Scientist: The target is Gt4 from Proteus: MIARFSVLITTYKNDSPAYLDEAIKSIYFKQIIKPDEIILIADGPLNKELINIIEINKKNIPALKFFNLDENKGLAYALNYGIKKCSNELIFRMDSDDISLPLRFKKQLSFMQSNPDIDICGSYVNLIDPVTKVYLSTRKVPIHQNEIYRYAKKRSPMNHPSVVFRKSSITKNGNYPLFKKAQDYALWSKLLIVENIKFQNIPEVLVHMRGGNSLLTRRGLKHLSSEIKVILFQKKNWFFKYF

The starting design is a 94-residue minibinder: MEKKKEKIEKLKKENEKIIEKARKKAKKYLKENPEKILKKVKSPSAFLRFLIKVDGVYFEARYNPKTGEFELGPDPYYVPTNEKPKIEVLPYLD

Modelled complex:
């Protein structure tokens, strides 16, 4: 009855060991339904504190499988590497500094099982202060395909840390484009024009995303430049309805 | 910048108030409904473990055989909600 699924999480040298520990616990011990495996990819060498946290969690979580890339190759590359390591068709995405809420896997797994025609599913997320975890705001995204498509013309239509997708749907269409930033938006933009790839968001908050003080790494010129590149990519490859 | 710090501190106080109100409701529910909870929750350990969700606040909960009482964990999650007030007992599906 309960389908097997994988969780894909990445980390790199600048991640907080405490936040990574909380992220890992939130996708396993805190979940109503536990994953079959957790694929953790380190994008390059890690410091002692991060390695220690990972080793402790490996001892306590048999489903946790750790892979360490020789050098930092960027998030898109690390995600593509991790997709290959996932054994299950359903892959849940997780950021190293976020918190998956206890009902996330139950709700999204049930949704994907009840909707075999949907390839990519996300949810709303809350932004929380990274230190105090106080609620700051909710980032809502459009729910249905046509709204998602229109929204994607100007902004990423999915909350990446909340996404579950079908492995075969992503791999058939070339995995994450190797953008340094906004690689998720680039992937969604690529997939939205594929005829049989369907998107839907659940109108519920399933992830807490650390935002407040960590907004020091907020959108800057590099992130804006990447979003512009995604929009230009859309113009080249999208079949827009012109009036 | 100083307005953002004031906003965060105000939200922190509001969150704490909501969480404590939910904690009181959860403690009352656990005290008044032990048979209902035991019927719904199943665990291989001596400590029955589950989640209790009260008005958007998720608490870890367990049964303590030494005291004979249910206990709430210290680290709740709060998800603001417009839904009608509701208490849910959520057993783990292992």
């Amino acid at each position: 009855m309960i389908a097997r699924f994988s969780v894909l999480i990445t980390t790199y040298k600048n991640d907080s060991p405490a936040y990574l520990d909380e992220a890992i616990k939130s996708i396993y011990f805190k979940q109503i339904i536990k994953p079959d495996e957790i694929i953790l990819i380190a994008d390059g060498p890690l410091n002692k504190e991060l390695i220690n946290i990972i080793e402790i969690n490996k001892k306590n979580i048999p489903a946790l499988k750790f892979f360490n890339l020789d050098e930092n190759k960027g998030l898109a590359y690390a995600l593509n590497y991790g997709i290959k390591k996932c054994s299950n068709e359903l892959i849940f995405r997780m950021d190293s500094d976020d918190i998956s809420l206890p009902l996330r896997f139950k709700k999204q797994l049930s949704f994907m099982q009840s909707n075999p025609d949907i390839d990519i599913c996300g949810s709303y997320v809350n932004l929380i202060d990274p230190v105090t975890k106080v609620y700051l705001s909710t980032r809502k995204v459009p729910i249905h395909q046509n709204e998602i498509y229109r929204y994607a013309k100007k902004r990423s239509p999915m909350n990446h840390p909340s996404v579950v997708f079908r492995k075969s749907s992503i791999t058939k269409n070339g995995n994450y484009p190797l953008f340094k930033k906004a690689q998720d938006y680039a992937l969604w933009s690529k997939l939205l024009i594929v005829e049989n790839i369907k998107f839907q968001n659940i109108p519920e908050v399933l992830v807490h995303m650390r935002g407040g003080n960590s907004l020091l790494t907020r959108r800057g010129l590099k992130h804006l430049s990447s979003e512009i590149k995604v929009i230009l990519f859309q113009k080249k490859n999208w079949f827009f309805k012109y009036f | 910048m100083e307005k953002k710090k004031e906003k965060i501190e105000k939200l922190k106080k509001e969150n704490e108030k909501i969480i404590e109100k939910a904690r009181k409701k959860a403690k009352k529910y656990l005290k008044e409904n032990p048979e209902k909870i035991l019927k719904k929750v199943k665990s291989p350990s001596a400590f029955l473990r589950f989640l209790i969700k009260v008005d958007g606040v998720y608490f870890e909960a367990r049964y303590n055989p030494k005291t004979g009482e249910f206990e709430l964990g210290p680290d709740p999650y709060y998800v603001p909600t417009n839904e009608k007030p509701k208490i849910e007992v959520l057993p783990y599906l292992d």

Where do they meet?

Colleague: The binder's strands and loops cover a largely hydrophobic patch around target Ile32, Leu101, Pro102 and Leu103, while its first helix lies against target Val134 and Leu136. All structures and binding effects here are computed, not measured.

Scientist: Binder Asn15, in that helix, rests on target Val134. What happens to binding with N15Q?

Colleague: It is predicted to improve, making this the running best. Gln15 keeps that contact, reaches target Tyr135 and hydrogen-bonds to its backbone. The extra methylene probably brings the amide within range.

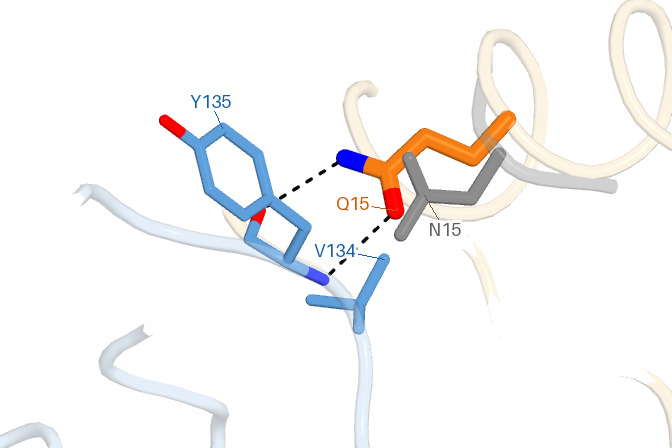
N15Q beside target Val134 and Tyr135, with the old side chain gray, the new orange and target residues blue. In every panel, a dashed line is a polar contact in that particular model; the text counts only contacts that most of the models share.

Scientist: Binder Leu11 touches target Val134, Gln15 bonds to target Tyr135, and loop residue Asp75 has no steady partner. Can L11S, Q15W and D75Y out-bind the running best?

Colleague: No, the variant is predicted to fall far short. It has no reliable placement, though losing the glutamine's hydrogen bond may contribute.

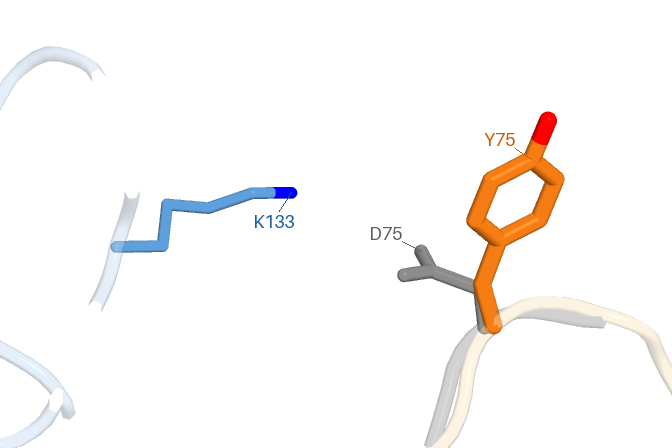
D75Y overlaid on the earlier pose, near target Lys133.

Scientist: The binder's helical Ile8 and Leu11 meet target Asp129 and Val134, while first-strand Arg49 grazes target Phe29. Do I8E, L11R and R49Y favour complex formation?

Colleague: They strongly disfavour it in the prediction. The binder shifts: Glu8 brushes target Asn213, Arg11 meets target Val134 and Leu136, and Tyr49 lacks steady contact. An acid near target Asp129 may be repelled.

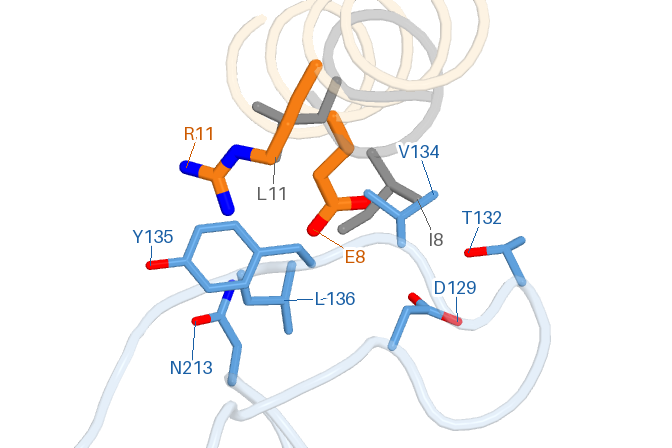
L11R and I8E with target Asp129, Val134, Leu136 and Asn213.

Scientist: Binder Lys4, in the first helix, hydrogen-bonds to target Asn213, Ile8 meets target Asp129, and loop residue Tyr77 covers target Leu101 and Pro102. Would skipping K4H, I8Q and Y77F mean missing a better binder?

Colleague: No, predicted binding declines sharply. The pose moves, His4 loses contact and Gln8 meets target Leu136. Phe77 keeps both partners, so the helix swaps may be responsible.

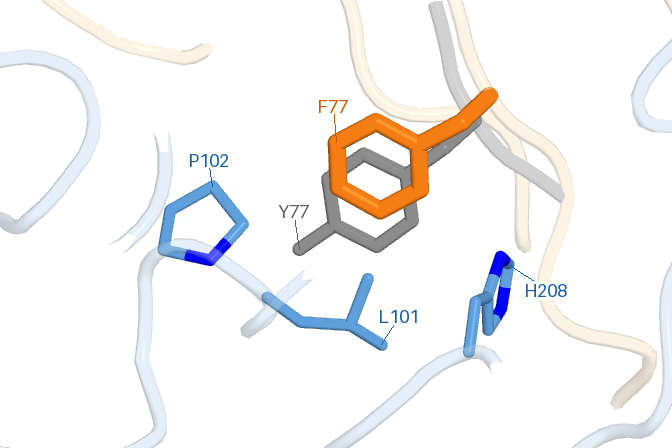
Y77F with target Leu101, Pro102 and His208.

Scientist: Binder Gln15 bonds to target Tyr135, loop residue Val79 sits against target Leu101 and Val205, and fourth-strand Pro91 skims target Ile32. Do Q15V, V79F and P91A reduce affinity?

Colleague: Yes, predicted affinity drops greatly, with no dependable pose. Valine cannot make glutamine's side-chain hydrogen bond, and phenylalanine may crowd its site.

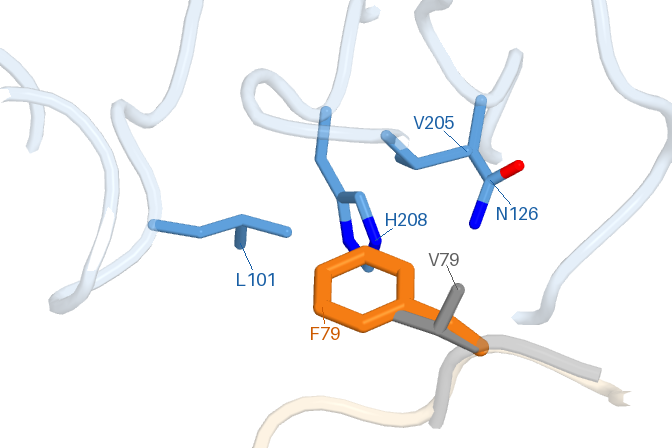
V79F overlaid on the earlier pose, near target Leu101 and Val205.

Scientist: Q15N reverts the binder's link to target Tyr135. L51A trims a first-strand residue lying on target Ile32 and Pro102, and Y78L replaces a loop residue grazing target Asn126, Tyr135 and His208. Does binding rise?

Colleague: No, modelled binding falls steeply. No clear arrangement emerges; shortening both the amide and a hydrophobic anchor plausibly removes too much support.

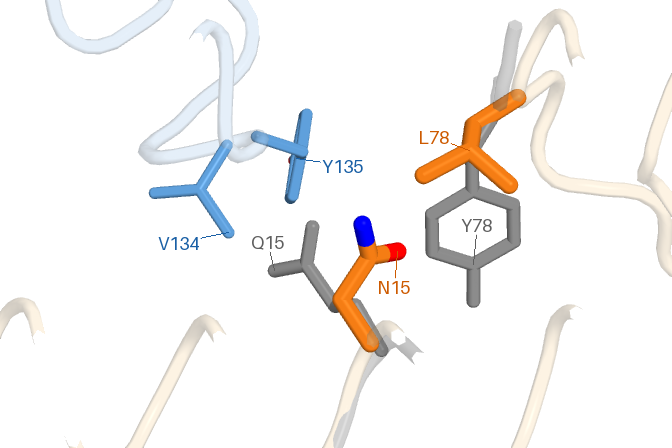
Q15N and Y78L overlaid on the earlier pose, with target Val134 and Tyr135.

Scientist: Binder Leu11 touches target Val134. What happens with L11Y alone?

Colleague: Binding is expected to deteriorate. Tyr11 adds target Leu136, and binder Asp94 pairs with target Lys106, but some packing on target Lys30, Ile32 and Leu103 disappears. The larger ring may disturb the seating elsewhere.

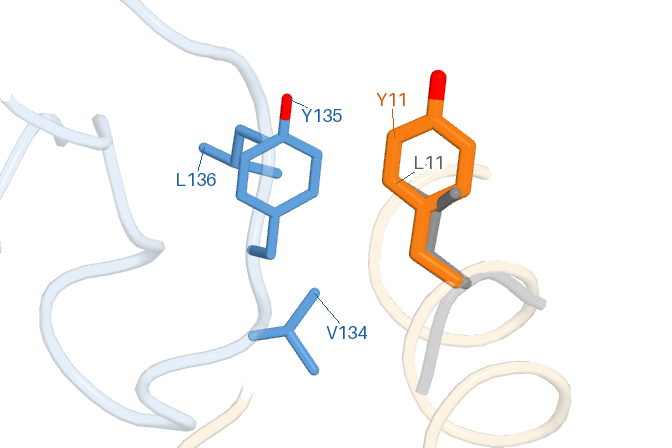
L11Y with target Val134, Tyr135 and Leu136.

Scientist: Binder Lys4, Ile8 and Gln15 contact target Asn213, Asp129 and Tyr135, respectively. Can K4Q, I8W and Q15L beat the running best?

Colleague: No, they fall far short in the prediction, leaving the binder's position uncertain. Every variant replacing Gln15 so far fares badly, suggesting its amide matters, although each carries other swaps.

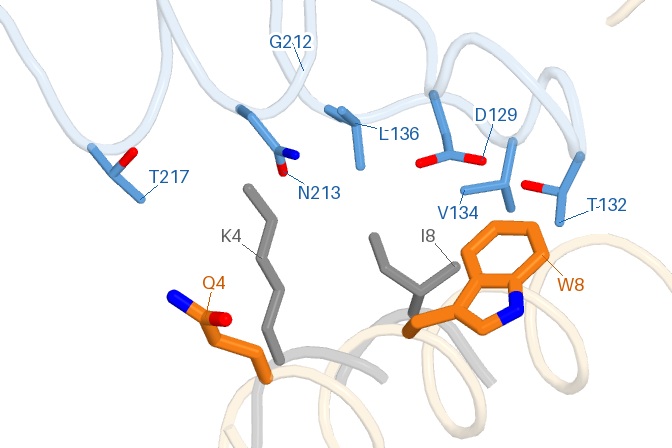
I8W and K4Q overlaid on the earlier pose, near target Asp129 and Asn213.

Scientist: The binder's helical Lys12 touches target Val134, Asp75 is unpartnered, and loop residue Leu93 meets target Ile32, Ile33 and Lys106. Do K12L, D75E and L93F favour or disfavour the complex?

Colleague: Neither; predicted binding is about level, so they are not kept. Leu12 meets target Thr132, Glu75 salt-bridges target Lys133, and Phe93 touches only target Ile32, with a backbone hydrogen bond. Gains and losses may cancel.

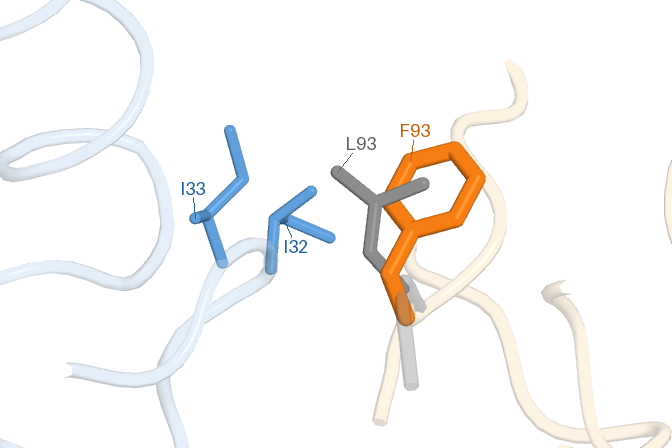
L93F with target Ile32 and Ile33, the old binder overlaid on the new pose.

Scientist: On the binder's second strand, Tyr58 touches target Leu103 and Glu60 salt-bridges target Lys30; Leu93 lies against target Ile32, Ile33 and Lys106. I'm tempted to drop Y58R, E60I and L93R. Would I miss anything?

Colleague: No, expected binding is far weaker, with no trustworthy pose. Removing an acid and adding two arginines probably suits this lysine-bordered patch poorly.

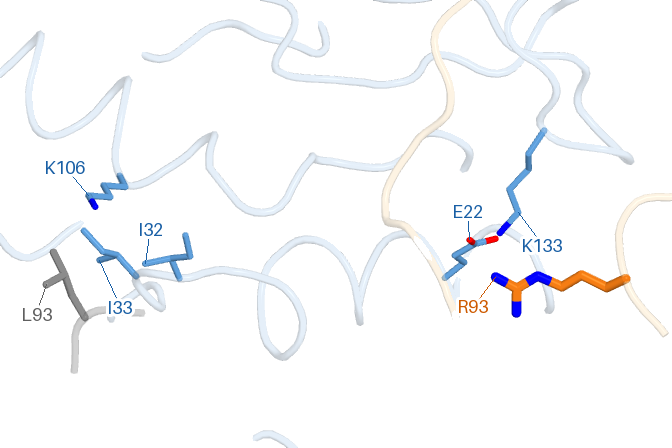
L93R overlaid on the earlier pose, with target Ile32, Ile33 and Lys106.

Scientist: Binder Lys4 bonds to target Asn213, Tyr78 grazes target Asn126, Tyr135 and His208, and Pro91 skims target Ile32. Do K4N, Y78L and P91W reduce affinity?

Colleague: Yes, computed affinity drops. Asn4 has no steady partner, Leu78 loses target Tyr135, and Trp91 still only brushes target Ile32. The lost contacts may account for it.

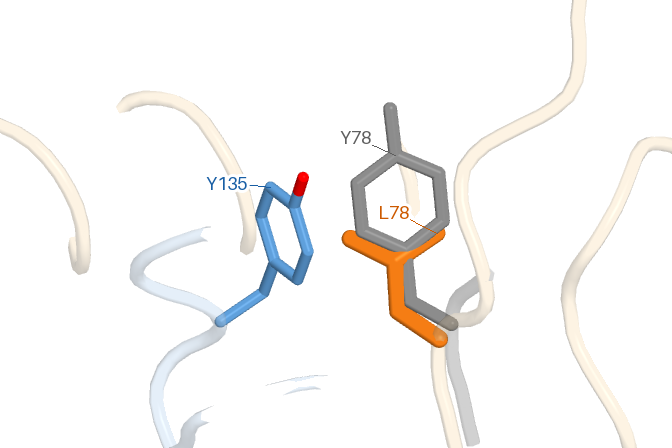
Y78L beside target Tyr135.

Scientist: Binder Lys36, in the second helix, lacks steady contact. Fourth-strand Leu90 touches target Leu103, and Leu93 meets target Ile32, Ile33 and Lys106. Does binding rise after K36E, L90Y and L93E?

Colleague: Yes, predicted binding rises, and all three join the running best. Tyr90 spans target Ile32, Leu103 and Lys106. Glu93 keeps both isoleucine contacts, bonds backbone to backbone with target Ile32 and salt-bridges target Lys106. Glu36 stays unpartnered. Broader packing and complementary charge probably help, though neither is isolated.

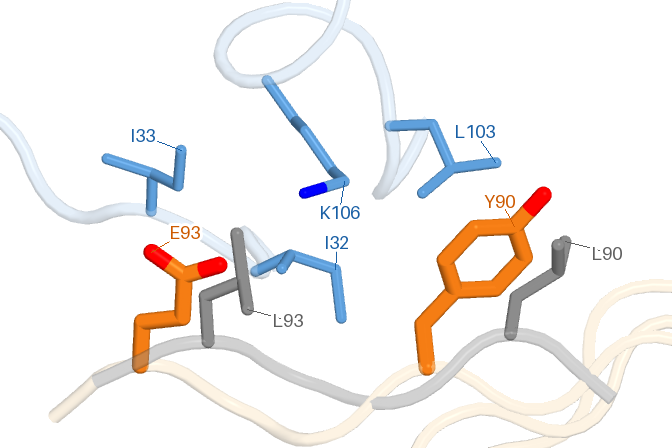
L93E and L90Y with target Ile32, Ile33, Leu103 and Lys106.

Scientist: Binder Lys4 now lacks a partner, Arg49 hydrogen-bonds to target Phe29's backbone, and loop residue Pro80 rests on target Tyr135. What happens with K4Q, R49M and P80S?

Colleague: Modelled binding deteriorates greatly. Gln4 merely brushes target Ser214 and Leu216, while Met49 and Ser80 disengage. Losing the hydrogen bond and proline packing probably outweighs removing a positive charge near target Lys34.

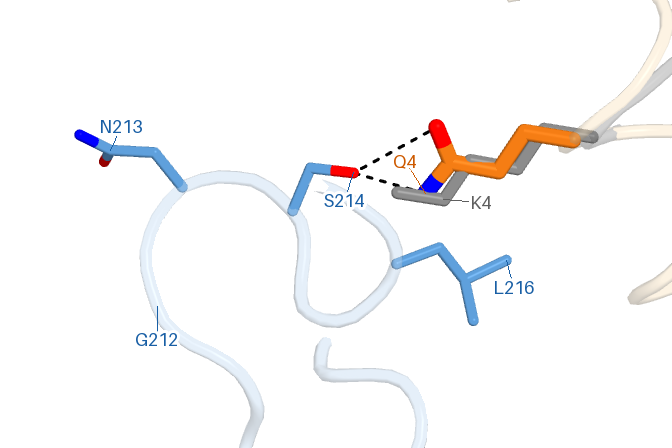
K4Q with target Asn213, Ser214 and Leu216.

Scientist: The binder's second-helix Pro44 has no steady contact, first-strand Lys53 lies near target Lys107, and loop residue Tyr92 covers target Gln31 and Ile32. Can P44Y, K53I and Y92F out-bind the running best?

Colleague: Yes, they are predicted to, and all are carried forward. Phe92 adds target Lys30, Ile53 grazes target Leu103, and Tyr44 remains unpartnered, though binder Tyr58 and Glu60 lose some packing. Relieving repulsion between the lysines may contribute.

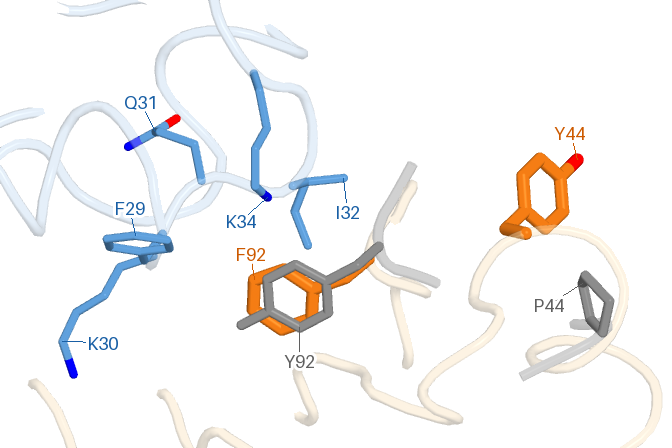
Y92F and P44Y with target Lys30, Gln31 and Ile32.

Scientist: Binder Glu60 pairs with target Lys30, Pro80 touches target Tyr135, and Phe92 covers target Lys30 through Ile32. Do E60Q, P80M and F92M favour the complex?

Colleague: They disfavour it in the prediction. Gln60 touches target Lys30 without a salt bridge, Met80 retains target Tyr135, and Met92 loses target Gln31. The missing charge or ring could be responsible.

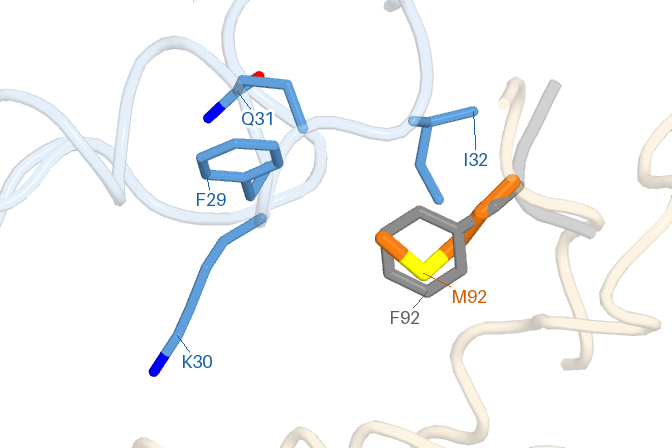
F92M with target Lys30, Gln31 and Ile32.

Scientist: Binder Val79 sits against target Leu101 and Val205. Would dropping V79G mean missing a better binder?

Colleague: No, predicted binding declines. Gly79 only skims target Asn126, Tyr135 and His208, the binder shifts, and its Glu93 loses the backbone bond to target Ile32. Glycine probably removes an anchor and loosens the loop.

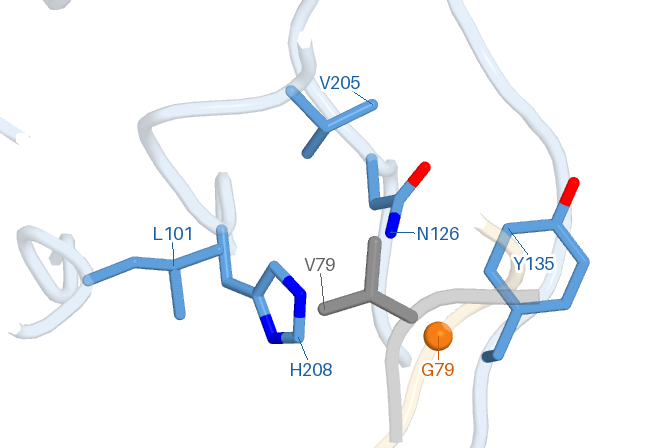
V79G with target Leu101, Asn126, Tyr135, Val205 and His208.

Scientist: Which design is best overall?

Colleague: The one carrying N15Q, K36E, P44Y, K53I, L90Y, Y92F and L93E, predicted to bind far better than the start: MEKKKEKIEKLKKEQEKIIEKARKKAKKYLKENPEEILKKVKSYSAFLRFLIIVDGVYFEARYNPKTGEFELGPDPYYVPTNEKPKIEVYPFED

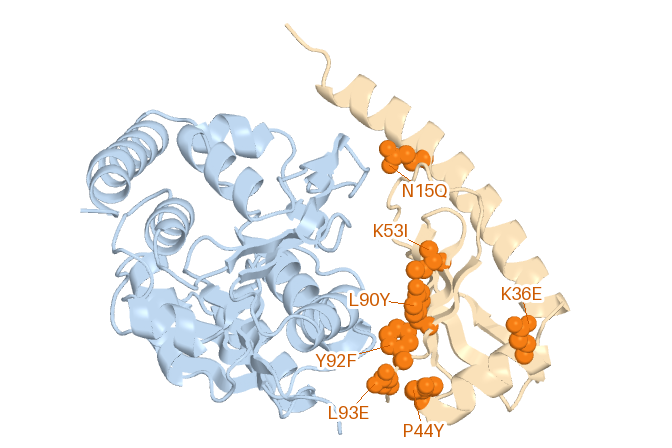
The final complex, target pale blue and binder pale orange, with changed side chains as orange spheres.

Scientist: What does this target want from a binder?

Colleague: The predictions favour hydrophobic and aromatic side chains at the centre: binder Leu51, Tyr58, Tyr77, Val79, Tyr90 and Phe92 together cover target Ile32, Leu101 through Leu103, and Val205. Alongside, binder Leu11 and Pro80 rest on target Val134 and Tyr135.

They also favour hydrogen bonds to the target's backbone, from binder Gln15 to Tyr135, Arg49 to Phe29, and Glu93's main chain to Ile32. Only Gln15 has a benefit isolated by a single swap. Near the target's lysines, acidic or neutral residues seem preferable, as with binder Glu60, Glu93 and Ile53, although Glu93's salt bridge does not persist in the final model.

Avoid glycine at binder position 79 and tyrosine at 11, each predicted to weaken binding alone. More tentatively, avoid replacing Gln15 or adding positive charge beside the target's lysines.